Q: Which surface of the target does this nanobody cover? The target is a WYL domain-containing protein from Actinoplanes, possibly just one domain of it.

Target: MRRGVGEATWRYRARVVVEAPADHVRSRLPIPVDVEELGEQRCAFSPGSDHPEMLALYPGMLGADFTVAGAPEVVAVLDRLADRYRRASDASHGRL

Starting nanobody: QVQLQESGGGLVQAGGSLRLSCAASGRAFLFLDLGWYRQAPGKERELVATINNFGSTNYADSVRGRFTIARDNAKNTVYLQMNSLNPEDTAVYYCNAILKHINRPEYYDYWGQGTQVTVSS

The predicted pose of the binder on its target:
Amino acid sequence: MRRGVGEATWRYRARVVVEAPADHVRSRLPIPVDVEELGEQRCAFSPGSDHPEMLALYPGMLGADFTVAGAPEVVAVLDRLADRYRRASDASHGRL
Amino acid sequence: QVQLQESGGGLVQAGGSLRLSCAASGRAFLFLDLGWYRQAPGKERELVATINNFGSTNYADSVRGRFTIARDNAKNTVYLQMNSLNPEDTAVYYCNAILKHINRPEYYDYWGQGTQVTVSS
């Protein structure tokens, strides 16, 4: 049920280009989203949030390669996540 | 779609405590802003407490210090702990969820069926 329309004044915004069809993005995100088709296997969407971690989370849920434009705070989050995942992988090999 | 199901209402004596639960269905729980509202007979529905998807809370002045809202993302459940209850807290309590669109200034609003809380003197 749709109730209202507000002004979105997000502290952070990004353009995310995804190496997948637009329907892939629409089906995998559990929230309403507008997706721009760029080709059969490429699309983009432009999320907003007051938290840059959310702008890394959205593309992280897609299981497809992506790039982020116009959002240095989001790139910083992605860098930290990459380091964390690498450490987790290294530690897990040590316990096999 | 989000569906909300409240539980935990009932009859309690003044000074007592009660814990309401609201289970949410669907894949979107981590993205919901959640809240509790109440409506006494003949009165308008009023805000009791909210908790956004990052855990920040807000309370009506009439319940501040007595009620606590909390969310359990692992169980897709939001709670309202109600302490030091008085007869003026008697109402139907409704769970509410708001899901914001990612790109557009639109949102979707969901409500449970309500659970009765009755505080006897």

A: It covers an exposed loop from P30 to D34, a neighbouring helical face bearing M54, L57, Y58 and M61, and the target's N-terminal strand. Both chains are numbered sequentially, without an antibody numbering scheme. Every structure and outcome here is a prediction, and none comes from measurement. Each mutant is compared with the baseline, the best design up to that point.

Q: The first mutant combines L99I and N103Y in the binder's CDR3. L99 rests on target I31 and P32, and N103 hydrogen-bonds to the backbone of target D34. What happens?

A: It ranks far worse, with no reliable binding pose. Tyrosine may be too bulky beside D34, although the branched isoleucine could also be responsible.

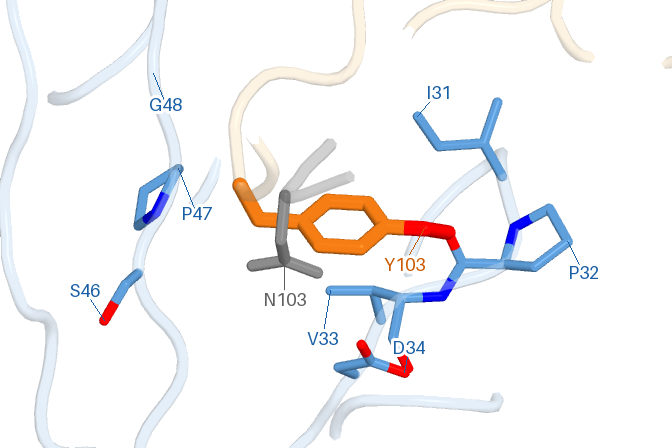
N103Y near target P32, D34 and S46, with the old side chain gray, the new one orange and target residues blue. Dashes in these pictures mark polar contacts in a single prediction; the text follows the consensus of the predictions, so the two can differ.

Q: What about R104L with P105Q? In CDR3, R104 forms a salt bridge with target D34, and P105 makes a backbone hydrogen bond with target G6.

A: Predicted affinity falls, and the binder's placement becomes uncertain. Leucine cannot pair with an acid, which is a plausible cost, but the proline replacement is not separated from it.

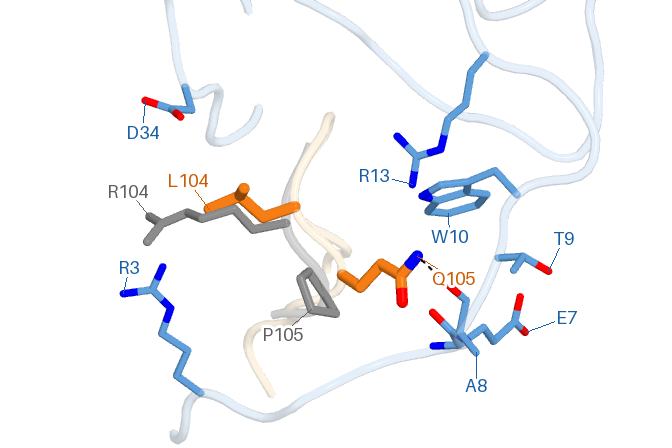
P105Q and R104L with target A8, W10 and D34.

Q: Next are F31Y in CDR1 and Y110M in CDR3. F31 nestles among target P30, I31, M54, L57, Y58 and M61, while Y110 only grazes target M1.

A: This mutant is inferior by the score and has no dependable pose. F31's surroundings are largely hydrophobic, so burying a hydroxyl there may be costly. Y110M could contribute too.

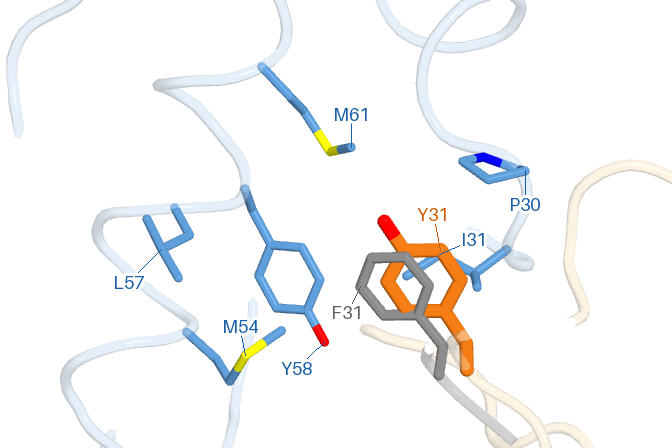
F31Y among target I31, M54, Y58 and M61.

Q: And H101N alone? This CDR3 histidine lies along target P32, V33 and D34.

A: The modelled interaction gets weaker, and no clear pose emerges. The smaller asparagine probably covers this stretch of loop less well in the starting design.

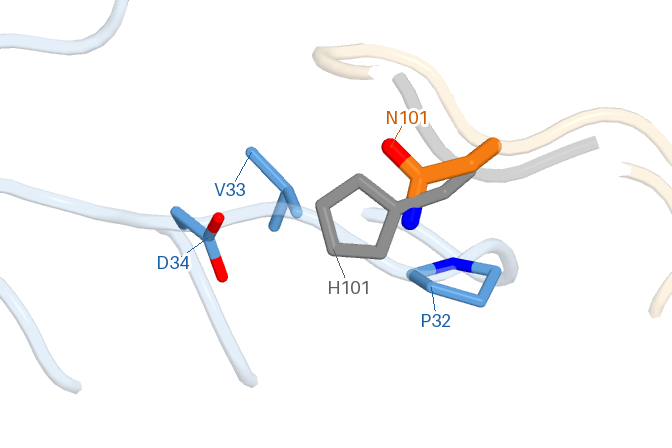
H101N beside target P32, V33 and D34.

Q: How do R27Y in CDR1 and F54W in CDR2 fare? R27 touches target P30 and hydrogen-bonds to the backbone of target S27. F54 leans on target H51 and M54.

A: The pair ranks worse, without a trustworthy pose. Losing arginine's hydrogen bond or crowding the helix with tryptophan could each explain it.

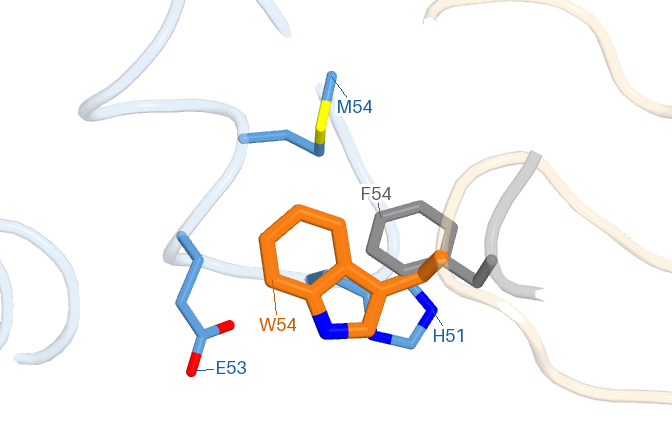
F54W near target H51, E53 and M54.

Q: Now take N103T and D109W in CDR3. N103 bonds to the backbone of target D34, and D109 hardly reaches target M1.

A: Predicted affinity rises, making this the baseline. T103 keeps the backbone bond, adds a hydrogen bond to the D34 side chain and touches target F45 and S46. W109 lies along target R2 through V5, with a backbone bond to G4.

The pairing with the target strand also shifts: binder Y107 gives up its bond to G4, and P105 moves from G6 to A8 and meets W10. A compact hydroxyl and a broad ring both seem to suit their sites, though neither can take sole credit.

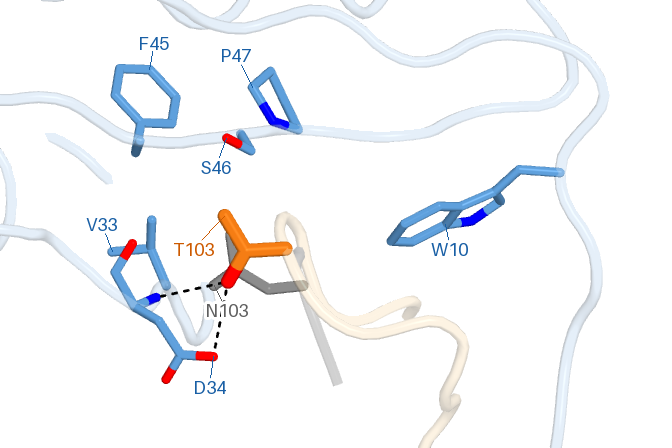
N103T with target D34, F45 and S46.

Q: On that baseline, what do H101N and W109E do? H101 touches target P32 and V33 and bonds to the P32 backbone, while W109 covers the target's N-terminal strand.

A: The ranking is essentially unchanged, so the baseline stays. N101 retains only packing against P32. E109 loses the ring's contacts but makes a backbone bond with target R2, and binder P105 regains G6. The strand pairing may adjust to compensate, or glutamate may suit the nearby arginines. Neither histidine nor tryptophan appears indispensable in this combination.

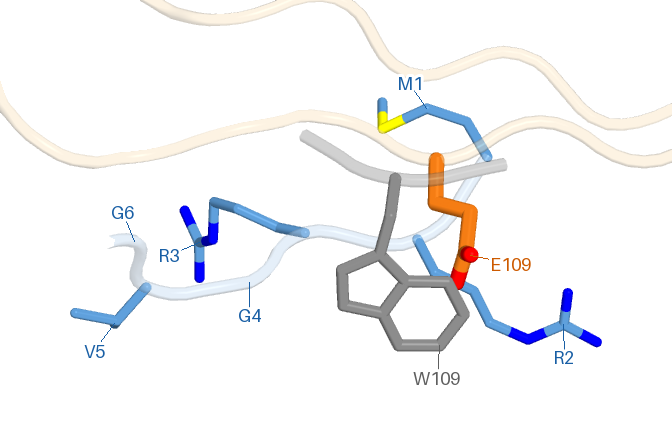
W109E along target R2, R3, G4 and V5.

Q: What about P105H alone? The CDR3 proline now touches target W10 and makes a backbone bond with target A8.

A: Predicted affinity holds about level, and proline stays. Histidine preserves both contacts and adds a hydrogen bond to the A8 backbone. Elsewhere, binder K100 gains a salt bridge with target D50, while some packing on target L29 and I31 disappears. These gains and losses may cancel.

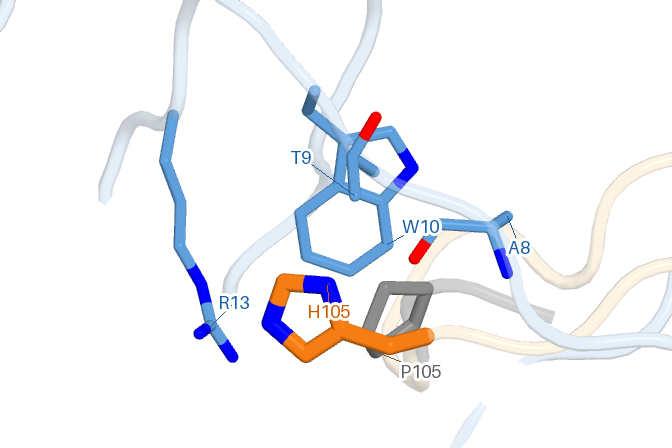
P105H beside target A8 and W10.

Q: Suppose CDR3 takes H101K and T103K. H101 sits on target P32 and V33, and T103 bonds to target D34 next to F45 and S46.

A: The modelled interaction gets much weaker, with no credible pose. Although the acidic D34 is close, long charged side chains probably fit poorly where the chains meet so closely. Either lysine could be responsible.

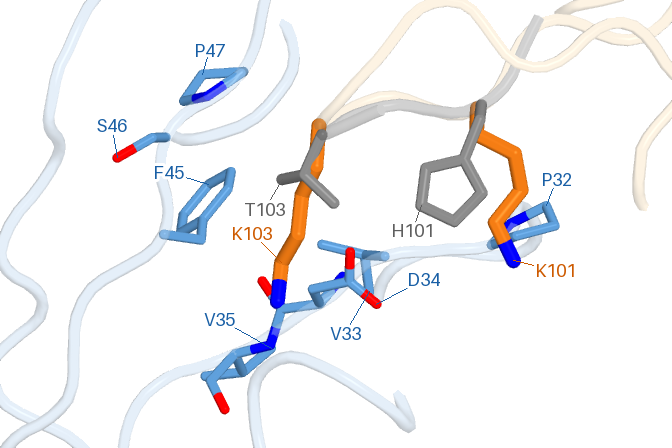
T103K and H101K laid onto the earlier design's pose, with target P32, D34 and F45.

Q: And H101K with I102F? Beside H101's contact with the target loop, I102 fits among target L29, I31, V33, F45, P47 and Y58, making backbone bonds to P32 and G48.

A: This is far inferior by the score, and the pose is unresolved. Phenylalanine may overfill the hydrophobic recess. However, H101K also appears in the previous mutant, so lysine could account for both results.

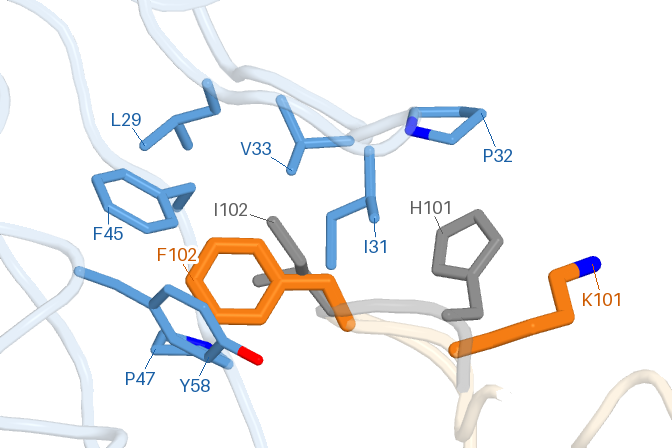
I102F and H101K among target L29, I31, V33, P47 and Y58.

Q: What follows from F31H and Y110G? In CDR1, F31 still occupies the patch between the target's loop and helix. In CDR3, Y110 now rests on target R3.

A: Predicted affinity falls sharply, and no convincing pose remains. Like tyrosine earlier, histidine brings polarity into a greasy site. Glycine also removes a contact and may loosen CDR3. Both F31 mutants alter position 110, so the cause stays ambiguous.

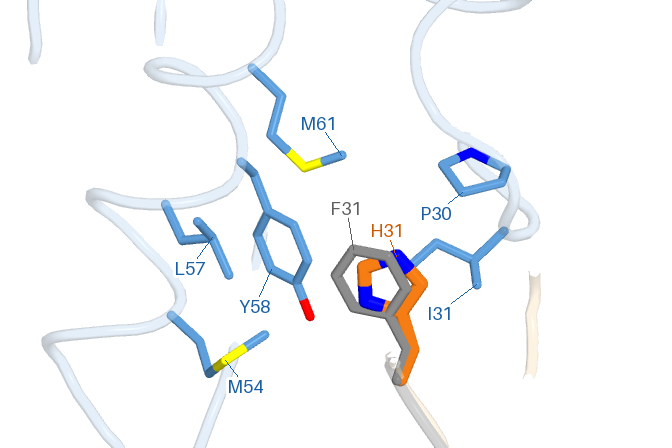
F31H laid onto the earlier design's pose, with target I31, M54, Y58 and M61.

Q: How does R104Y do alone, replacing the CDR3 arginine that forms a salt bridge with target D34?

A: It is expected to reduce affinity. Tyrosine still touches D34 and hydrogen-bonds to it, but the charge pairing is gone. Binder T103 also loses its bond to the D34 side chain, and I102 its backbone bond to target P32. Together with the R104L mutant, this suggests that a positive charge here helps seat the surrounding loop.

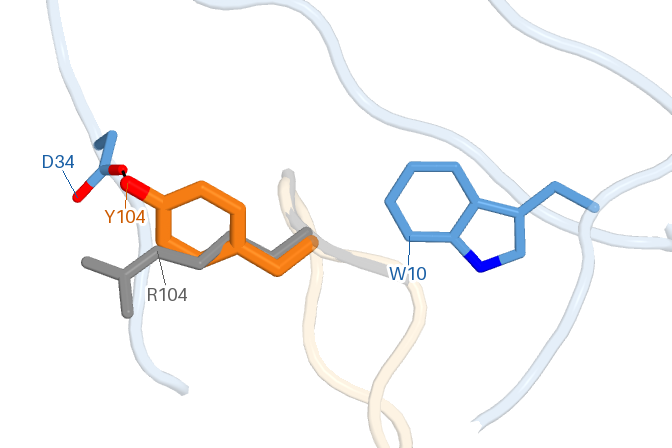
R104Y near target W10 and D34.

Q: What about K100P? This CDR3 lysine only brushes target I31 and D50.

A: The mutant ranks better and becomes the baseline. Proline itself makes only glancing contact with target I31, P32 and Y58, while binder I102 gains packing on P32. Direct contacts explain little, so proline may help by holding CDR3 in a suitable shape.

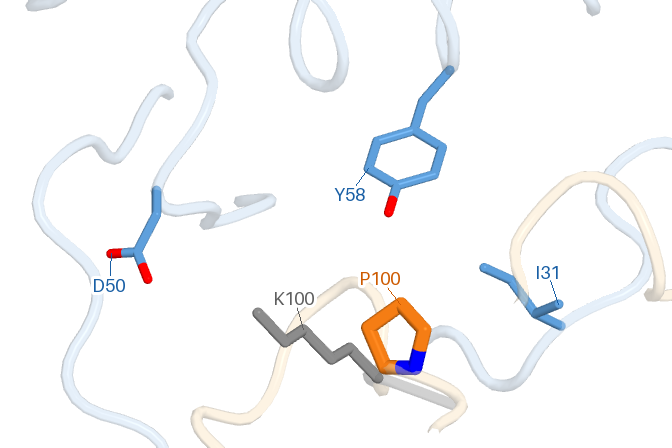
K100P near target I31, D50 and Y58.

Q: Then come L99H and Y108F, both in CDR3. L99 touches target I31, and Y108 lies against target V5 and P32.

A: The modelled interaction gets stronger, and both mutations are carried forward. Each new residue keeps the same partners, and binder P100 now settles against I31. Dropping a hydroxyl may suit the nonpolar V5 and P32, but the contacts do not reveal which mutation helps.

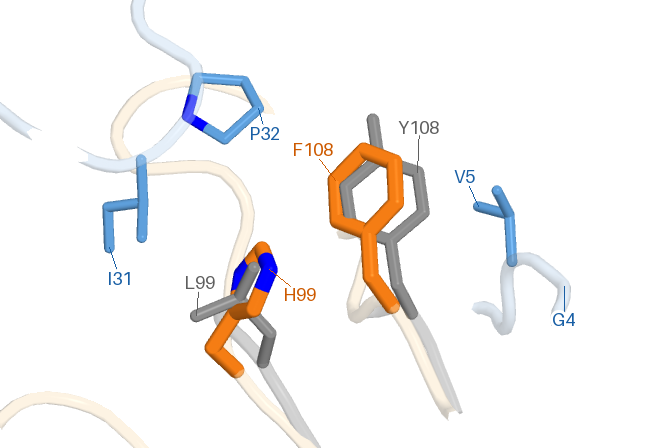
Y108F and L99H with target V5, I31 and P32.

Q: What do P105R and Y107W do in CDR3? P105 meets target A8 and W10, while Y107 runs along target G6, E7 and A8 with a backbone bond to G6.

A: They are expected to reduce affinity greatly, and the binder has no well-defined placement. Since histidine is tolerated at 105, proline itself seems unnecessary. Arginine's charge or length, or tryptophan's bulk, may disturb the pairing with the target strand.

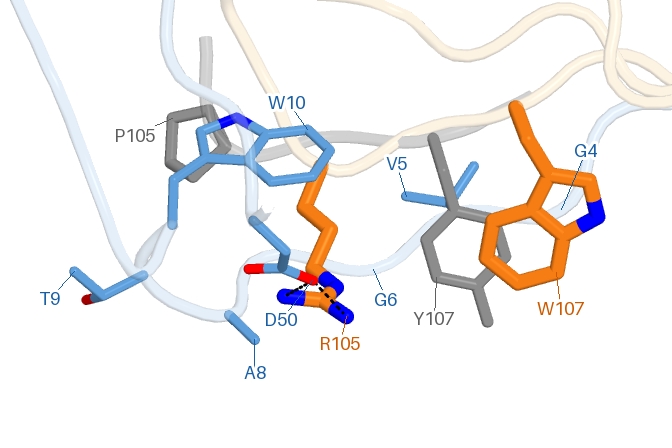
Y107W and P105R near target G6, A8 and W10.

Q: And A28L in CDR1 with T103A in CDR3? A28 scarcely contacts target P30 and I31. T103 hydrogen-bonds to target D34 and touches F45 and S46.

A: The mutant ranks far worse and yields no reliable pose. Alanine lacks the hydroxyl that bonds to D34, a likely loss, though leucine might also crowd the target loop.

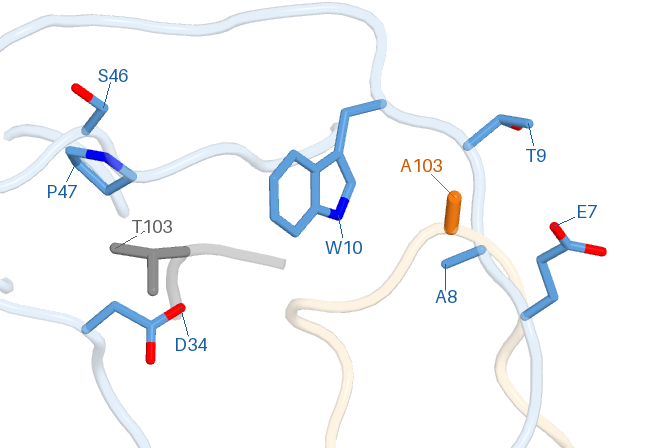
T103A laid onto the earlier design's pose, with target D34, S46 and P47.

Q: Which design is best overall?

A: The one carrying L99H, K100P, N103T, Y108F and D109W. It ranks far better than the start, and its interface is predicted with confidence.

Final nanobody: QVQLQESGGGLVQAGGSLRLSCAASGRAFLFLDLGWYRQAPGKERELVATINNFGSTNYADSVRGRFTIARDNAKNTVYLQMNSLNPEDTAVYYCNAIHPHITRPEYFWYWGQGTQVTVSS

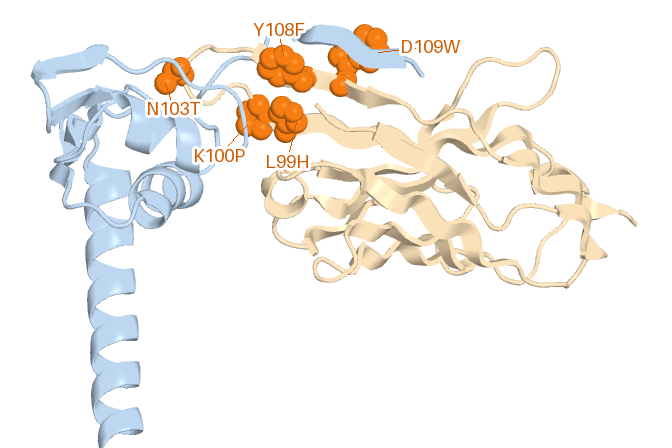
The final complex, with the target pale blue, the binder pale orange and side chains that differ from the start as orange spheres.

Q: What does this target want from a binder?

A: The predictions favor hydrophobic side chains on both sides of the target's P30 to V33 loop: binder F31 against the helix and I102 in the recess by F45 and P47. At target D34, they favor a compact hydrogen-bonding residue at 103 and a positive charge at 104. Single mutations support arginine at 104, proline at 100 and, in the starting design, histidine at 101.

Along the target's N-terminal strand, the favored design pairs backbones through binder P105, Y107, W109 and framework W111, with F108 covering target V5 and P32. Positions 105 and 109 allow some variety.

The predictions argue against removing the charge at 104. More tentatively, because these mutations come in pairs, they disfavor polar rings at 31, lysine at 101, extra bulk at 102 or 107, and either long, bulky side chains or alanine at 103.